The starting design is a minibinder of 78 residues, set against the Activator of Hsp90 ATPase homologue 1/2-like C-terminal domain-containing protein from Enterococcus. Every structure and every effect on binding described here is a reasonable guess from a prediction model, not a measurement.

The target's sequence: MTKIAVTVTHDFQLIPETIYQAWTQPEILKKWLFHDGELIQCDNHLEINGYFIFTDHRNGQDVQHIGHYLTLEKPNRLQFTWGVVDDLPASSLVTIDIQATPSGSQVTLIHQIDKQWETYVPQIKQSWAKMLQQIEDFIV

The starting binder's sequence: MSEEIEETIDKLIDIASAALGHDFSDSEREYLKRKLKKFIERHEVSKEHLKVILAFFEENPRKLIKFLKKVIAEVDND

The predicted pose of the binder on its target:
């Protein structure tokens, strides 16, 4: 019941449409998502209540991420649930706000997690910050 | 419990039956239904989240067996 929010902000020299496409288009996801591993499964049903399955393969292991879309407001807002299969039924909420700036866009990612995971907040924050940097590093 | 949730539970049990090569009796199906319903209620699993779970196990049926063992173990330790 009790949720806490992990917030990460990143400034891009990319327009909001490009960032939105990076999060929603499989061919672009493959360039950046889980770049330290390999995105070996990218099933993406991009519609309200549509589901996704993203499998990160690294070090001889697969981590399967699943969720479904709650908000699809192109190009400014995405909201979806986010979980790991091995932790089912556990699920969390990710909100991505994309705002235009004079030089591109500012993304604010808010990951709402159960308070029981509070001690992992620094690691979760670092992981999202790295993934946002990977968008900038690998899709330009 | 909504009709959609009931249908999804039935599909999960069918996948487990196929993965095990075991035709569940009516009493075995009712047992699994009860455990899954209790689990869904305890965790407040939405029908949308349950559909994601179903979609995953349709493609990964043997992993469903591990999940069902977790479900049973959890609701029996109540």
């Amino acid at each position: 019941m009790t949720k806490i929010a992990v917030t990460v902000t990143h400034d891009f020299q990319l327009i909001p449409e490009t960032i939105y496409q990076a999060w929603t288009q499989p061919e672009i996801l493959k360039k950046w998502l889980f770049h330290d591993g390999e995105l070996i499964q990218c099933d993406n049903h991009l519609e309200i209540n549509g589901y996704f399955i993203f499998t990160d393969h690294r070090n001889g292991q697969d981590v399967q991420h699943i969720g479904h879309y709650l908000t699809l407001e192109k190009p400014n807002r995405l909201q979806f649930t986010w979980g790991v299969v091995d932790d089912l039924p556990a699920s969390s909420l990710v909100t991505i706000d994309i705002q235009a700036t004079p030089s591109g866009s500012q993304v604010t990612l808010i990951h709402q997690i159960d308070k029981q995971w509070e001690t992992y907040v620094p690691q979760i924050k670092q992981s999202w910050a790295k993934m946002l940097q990977q968008i900038e590093d690998f899709i330009v | 419990m909504s009709e959609e949730i009931e249908e999804t539970i039935d599909k999960l049990i069918d996948i487990a039956s196929a993965a095990l090569g075991h035709d569940f009796s009516d009493s075995e199906r009712e047992y699994l239904k009860r455990k899954l319903k209790k689990f869904i209620e305890r965790h407040e699993v939405s029908k949308e989240h349950l559909k994601v779970i179903l979609a995953f196990f349709e493609e990964n049926p043997r992993k469903l067996i591990k999940f069902l063992k977790k479900v049973i173990a959890e609701v029996d330790n109540d």

The binder sits mostly on its third helix, with helices 2 and 4 on either side. Along helix 3, Val52, Ala55 and Phe56 lie against the target's strands, touching Tyr51, Ile53, Ile66 and their neighbors. Ile53 and Phe57 rest on the target's Leu88, in the loop that follows a short acidic helix turn (Val85, Asp86, Asp87). From helix 2, Phe39 and His43 reach the target's Pro89; from helix 4, Phe67 covers Leu88, while Lys63 and Lys70 make hydrogen bonds. One spot looks uneasy: the binder's Glu59 bonds to the target's Gln41 but sits close to Asp43, which has the same charge.

Each candidate below is compared with the parent, meaning the best design so far, and replaces it only if it is predicted to bind better.

The first candidate changes His43 to Met on helix 2 and Glu48 to Thr on helix 3. Our calculations indicate that the pair disfavors complex formation with the target. Met43 still touches the target's Pro89, and Thr48 still touches Asn49 and His68, as the old residues do. The losses are nearby: Val52 no longer meets Gly67, and Phe57 no longer meets Leu88. Thr48 also gives up a negative charge, but the contacts don't show whether that matters. The parent stays.

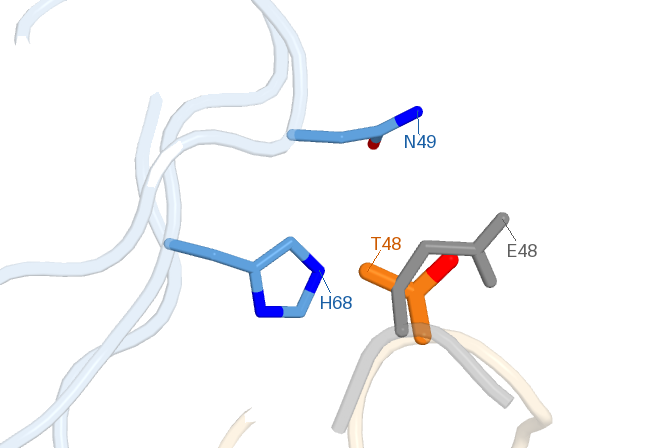
Glu48 to Thr on the binder, with the old side chain in gray, the new one in orange and the target's Asn49 and His68 in blue. In every panel, a dashed line is a polar contact in that particular model; the description keeps to bonds found in a majority of the models.

The next candidate carries Phe56 to Trp and Phe57 to Val, neighbors on helix 3. In simulations of the complex, this variant is predicted to bind far less favorably than the parent. In the parent, Phe56 fills in against the target's Ile53, Gln64 and Val85, and Phe57 covers Leu88. With the mutations, the model can't settle on a reliable placement, so there are no new contacts to read. A likely contributor is that Val57 offers Leu88 less nonpolar surface than Phe does. The parent is unchanged.

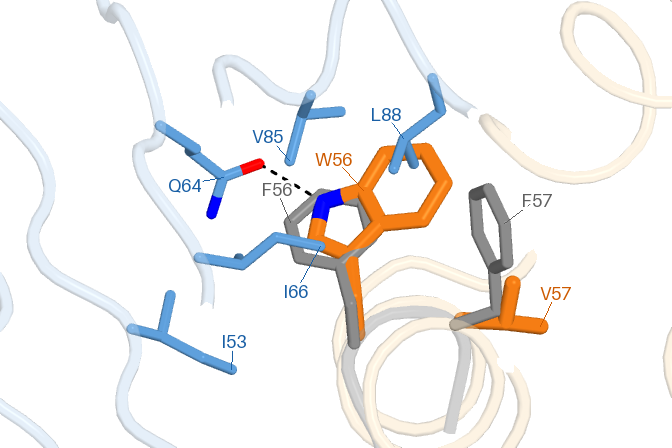
Phe56 to Trp and Phe57 to Val, drawn with the target's Ile53, Gln64, Ile66, Val85 and Leu88.

Introduce His49 to Trp together with Val52 to Thr, both on helix 3, and what you get is a predicted improvement in binding. His49 touches only Ser91 and bonds to the backbone of Pro89. Trp49 keeps that bond and spreads over the target's Ile66, Gly67, Thr81, Gly83, Leu88 and Ser91. Thr52 gives up Tyr51 but gains a hydrogen bond to His68. The broad aromatic surface of Trp probably helps, though the two mutations aren't separated. Both carry forward into the new parent.

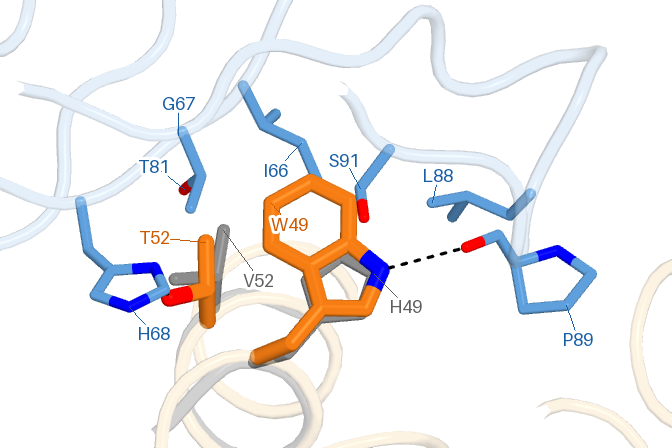
His49 to Trp and Val52 to Thr, drawn with the target's Ile66, Gly67, His68, Thr81, Leu88, Pro89 and Ser91.

On this parent, a candidate changes Glu48 to Gly and Glu59 to Lys, removing two negative charges from helix 3 and adding a positive one. Our calculations indicate that the pair strongly disfavors complex formation with the target. Lys59 should suit Asp43 better than Glu59 does, yet it makes only marginal contact there, and Glu59's bond to Tyr51 is gone. Trp49 also slips off Ile66 and Gly67. The inference is that a favorable charge doesn't pay when the side chain fails to engage its partner. The parent stays.

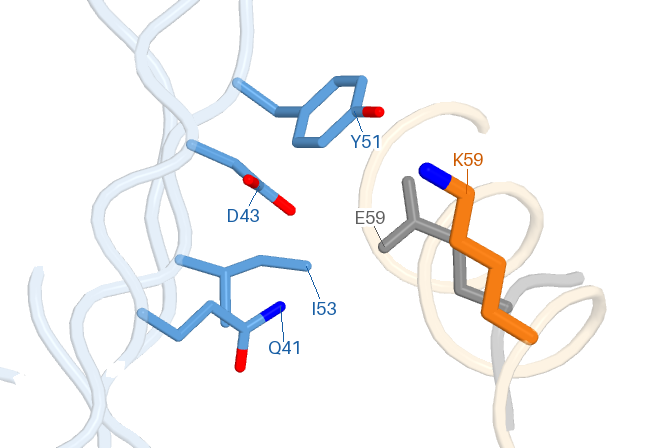
Glu59 to Lys, drawn with the target's Gln41, Asp43, Tyr51 and Ile53.

The same two mutations return in a candidate that adds Phe56 to Ala on helix 3 and Phe67 to Tyr on helix 4. In simulations of the complex, this four-mutation variant is predicted to bind more favorably than the parent. Lys59 now forms a salt bridge with the target's Asp43 and lies against Gln41 and Ile53. Ala56 keeps only Ile66 of Phe56's contacts, while Tyr67 covers Pro89 as well as Leu88. Opposite charges at Asp43 plausibly help, but it isn't clear which of the added mutations lets Lys59 engage. All four carry forward.

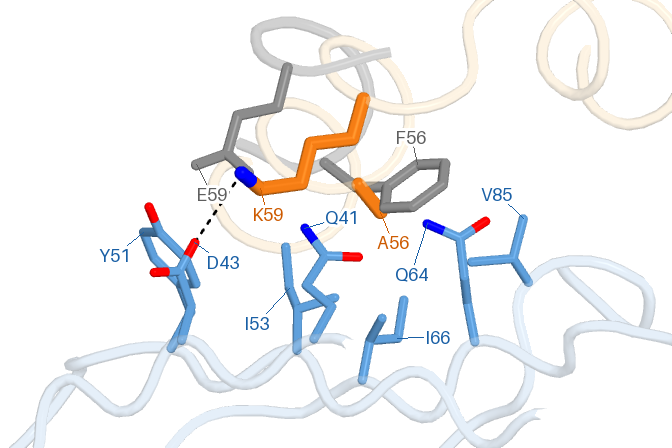
Phe56 to Ala and Glu59 to Lys, drawn with the target's Gln41, Asp43, Tyr51, Ile53, Gln64, Ile66 and Val85.

Introduce Gly48 to Lys and Ile53 to Val and what you get is a steep predicted decline in binding. Gly48 has only a faint contact with the target's His68, and Ile53 rests on Leu88. The model finds no dependable placement for the variant, so the cause stays open; Val53, being smaller, may cover Leu88 less well. The parent is kept.

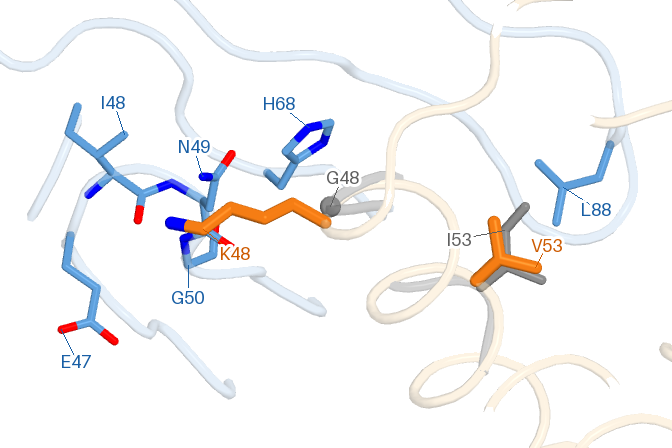
Gly48 to Lys and Ile53 to Val, laid onto the parent's pose, with the target's Glu47, Ile48, Asn49, Gly50, His68 and Leu88.

Helix 4 is next, with Lys66 to Asp and Tyr67 to Lys. Our calculations indicate that this pair disfavors complex formation with the target. Lys66 bonds to the backbone of Asp86, and Asp66 makes no lasting contact. Lys67 does bond to the backbones of Asp86 and Leu88, but it no longer covers Pro89, and Lys63 loses its hold on Val85 and Asp86. A negative charge at 66 is probably a poor match for this acidic patch. Neither mutation is kept.

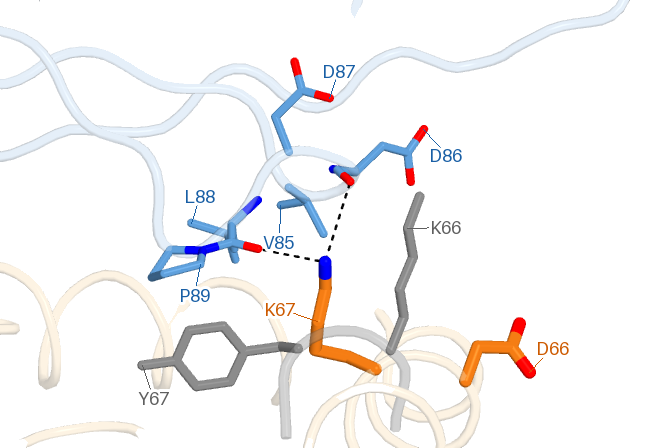
Lys66 to Asp and Tyr67 to Lys, drawn with the target's Val85, Asp86, Asp87, Leu88 and Pro89.

Another candidate changes Ala56 to Arg and Lys59 back to Glu. In simulations of the complex, the variant is predicted to bind far less favorably than the parent. Ala56 sits on the target's Ile66, and Lys59 holds the salt bridge with Asp43. The variant has no trustworthy pose, but Glu59 would bring back like charges near Asp43, and Arg56 would put a long charged chain where a small nonpolar one sits. Either could hurt. The parent stays.

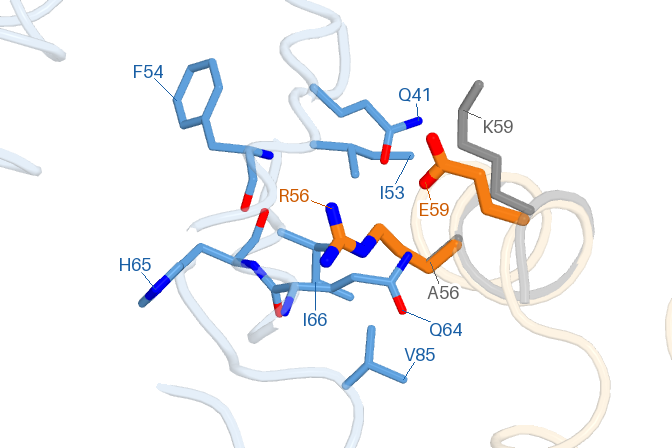
Ala56 to Arg and Lys59 to Glu, laid onto the parent's pose, with the target's Gln41, Ile53, Phe54, Gln64, His65, Ile66 and Val85.

Introduce Gly48 to Ala and Tyr67 to Met and what you get is a predicted decline in binding. The direct contacts don't explain it: Ala48 touches the target's Asn49 and His68 more than Gly48 does, and Met67 still covers Leu88 and Pro89. One loss shows up nearby, where Lys70 no longer bonds to the backbone of Leu88. Met67 also lacks an aromatic ring, which may matter. The parent is unchanged.

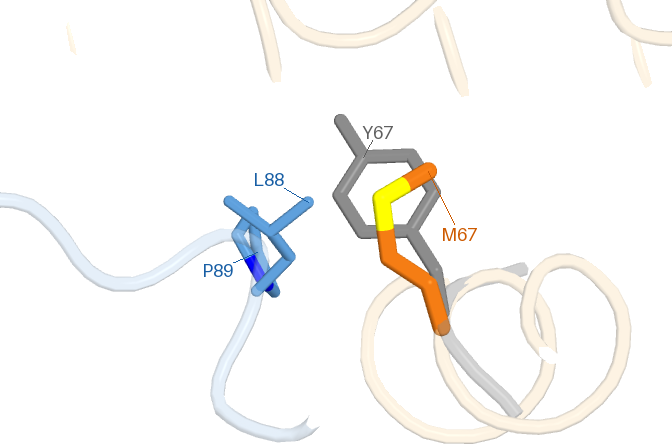
Tyr67 to Met, drawn with the target's Leu88 and Pro89.

The next candidate gives two Phe residues a hydroxyl: Phe39 to Tyr on helix 2 and Phe57 to Tyr on helix 3. Our calculations indicate that the pair strongly disfavors complex formation with the target. Tyr39 still touches Pro89, and Tyr57 still touches Val85 and Leu88, but Lys66 loses its bond to the backbone of Asp86. The added polar groups may sit badly in these nonpolar contacts. Both Phe residues remain.

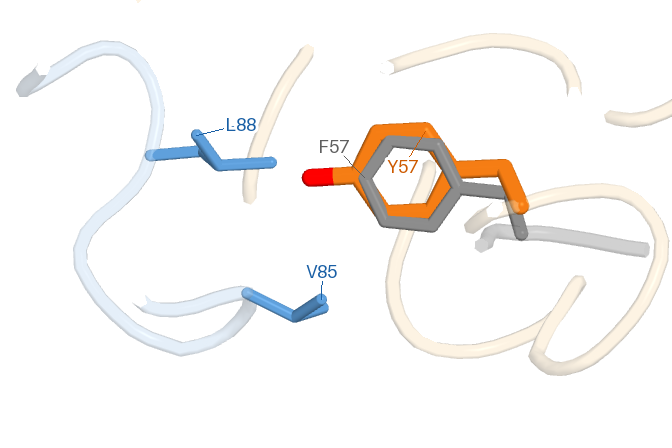
Phe57 to Tyr, drawn with the target's Val85 and Leu88.

A quieter-looking candidate makes Ala55 to Ser on helix 3 and Lys63 to Arg on helix 4. In simulations of the complex, it is predicted to bind far less favorably than the parent. Ala55 lies against the target's Tyr51, and Lys63 pairs with Asp86 while touching Val85. Arg63 keeps the positive charge, so charge alone can't account for the drop. With no reliable pose for the variant, the contacts leave it unexplained. The parent stays.

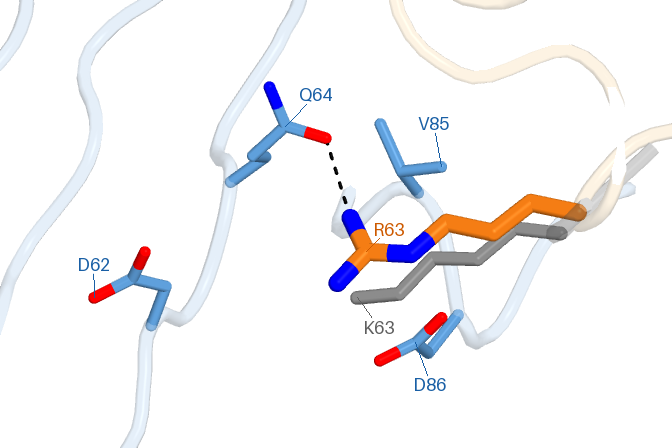
Lys63 to Arg, drawn with the target's Asp62, Gln64, Val85 and Asp86.

Introduce Asp23 to Glu and Asn60 to His, both in loops, and what you get is a predicted improvement in binding. Position 23 has no lasting contact with the target before or after, and its charge is unchanged. Asn60 bonds to the target's Gln64; His60 bonds to Gln41 instead and lies against Gln64, while Lys63 picks up a bond to Gln64. The larger ring of His60 probably helps it reach both glutamines, though Glu23 isn't tested apart. Both carry forward.

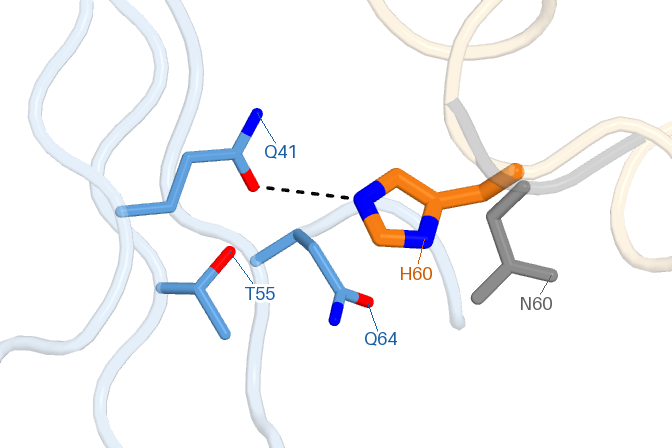
Asn60 to His, drawn with the target's Gln41, Thr55 and Gln64.

Four mutations come together next: Phe39 to Tyr, Trp49 to Phe, Lys66 to Ala and Tyr67 to Leu. Our calculations indicate that the set strongly disfavors complex formation with the target. Phe49 reaches only Leu88 and Pro89, where Trp49 also covers Ile66, His68, Thr81 and Ser91. Ala66 loses the bond to the backbone of Asp86, while Tyr39 and Leu67 keep their contacts. The smaller ring at 49 is a likely part of the loss, but the four can't be ranked. The parent is kept.

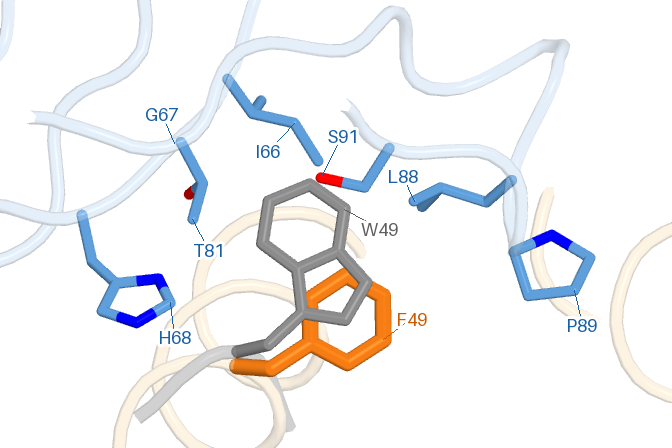
Trp49 to Phe, drawn with the target's Ile66, Gly67, His68, Thr81, Leu88, Pro89 and Ser91.

A candidate with Leu36 to Phe on helix 2 and Tyr67 to Phe on helix 4 follows. In simulations of the complex, it is predicted to bind far less favorably than the parent. Position 36 doesn't touch the target in either form, and Phe67 covers Leu88 and Pro89 just as Tyr67 does. What changes is Trp49, which moves off Ile66, Thr81 and Leu88 and onto Pro89. Why it moves isn't evident from the contacts. Neither mutation is kept.

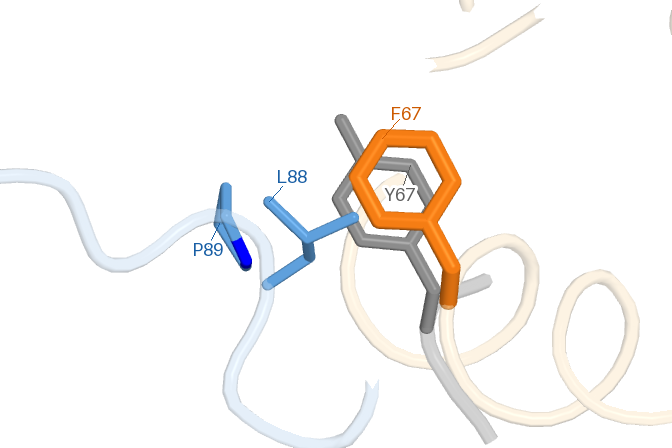
Tyr67 to Phe, drawn with the target's Leu88 and Pro89.

Introduce Thr52 to Leu and Ala56 to Leu and what you get is a steep predicted decline in binding, even though both leucines touch more of the target. Leu52 adds Ile53, and Leu56 adds Ile53 and Val85. Meanwhile Trp49 loses Ile66 and Thr81, and Phe57 loses Val85. The inference is that the combined bulk crowds neighbors that were better placed. The parent stays.

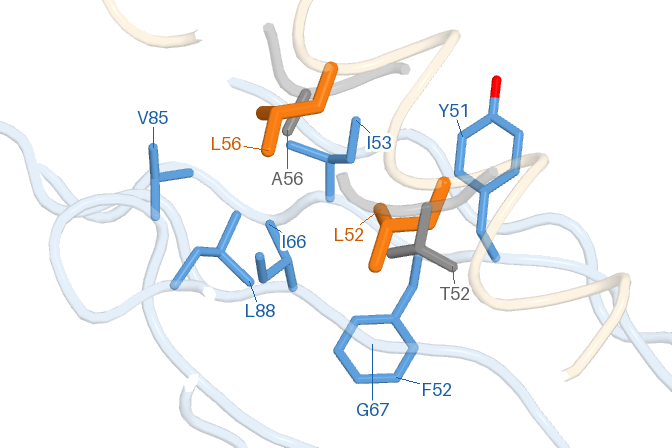
Thr52 to Leu and Ala56 to Leu, drawn with the target's Tyr51, Phe52, Ile53, Ile66, Gly67, Val85 and Leu88.

Two Gln substitutions are tried together: Trp49 to Gln and Lys59 to Gln. Our calculations indicate that they strongly disfavor complex formation with the target. Gln49 only grazes His68, Thr81 and Leu88, and Gln59 swaps the salt bridge with Asp43 for a bond to Gln41. Losing a broad aromatic surface and a charge pair plausibly explains the drop, though not in what proportion. The parent is unchanged.

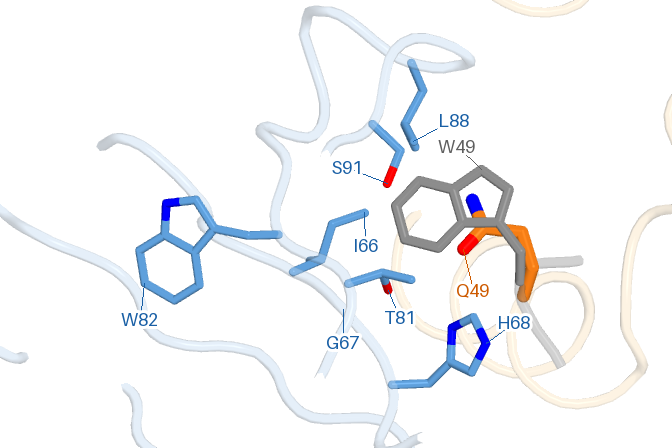
Trp49 to Gln, drawn with the target's Ile66, Gly67, His68, Thr81, Trp82, Leu88 and Ser91.

The next candidate has His43 to Phe on helix 2 and Trp49 to Ser on helix 3. In simulations of the complex, it is predicted to bind far less favorably than the parent. His43 has only a slight contact with the target's Met1, and Phe43 has none that lasts. Ser49 is left with a trace of His68, and Ala56 and His60 lose their contacts with Ile66 and Gln41. The small, polar Ser probably can't replace Trp's surface. Neither mutation is kept.

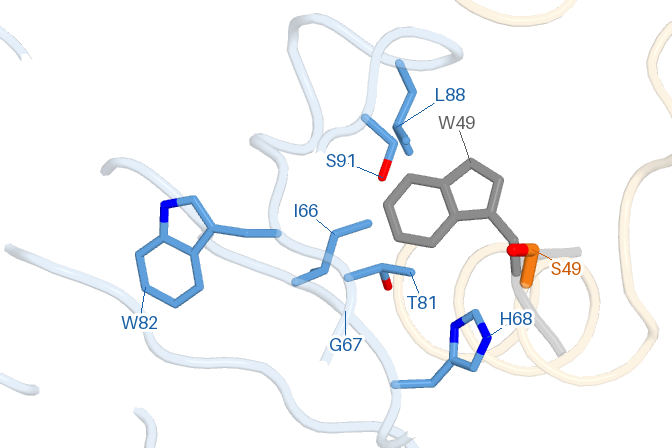
Trp49 to Ser, drawn with the target's Ile66, Gly67, His68, Thr81, Trp82, Leu88 and Ser91.

That leaves the parent with Glu23 and His60 as the overall best, predicted to bind far better than the starting design.

The best design's sequence: MSEEIEETIDKLIDIASAALGHEFSDSEREYLKRKLKKFIERHEVSKGWLKTILAAFEKHPRKLIKYLKKVIAEVDND

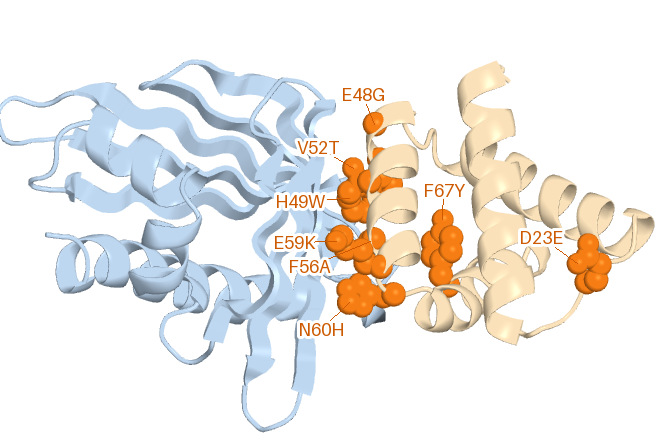
The whole final complex, with the target in pale blue, the binder in pale orange and the side chains that differ from the start as orange spheres.

What this target wants, as far as the predictions go, is a helix that lays a broad aromatic residue across its strands and the 88 to 91 loop. Position 49 carries much of that: Trp is favored, and Phe, Gln and Ser all appear in candidates that fall far behind, each with other mutations. Around it, the predictions favor Phe39 on Pro89, and Ile53 and Phe57 near Leu88, without added hydroxyls on the two Phe residues. Tyr67 completes this nonpolar edge; Lys, Met, Leu and Phe there all come with losses, never tested alone.

Against the strands, small residues do well at 55 and 56, and Thr at 52; more contact isn't automatically better, as the paired leucines show. Gly48 is favored over the Lys and Ala tried in its place, again only in combination.

Charge matters at the edges. The predictions favor Lys59 facing the target's Asp43, provided it truly engages, and Lys63 and Lys66 beside Asp86, with His60 reaching Gln41 and Gln64. Best avoided are negative charges facing these acidic residues, and any mutation that pulls Trp49 out of place.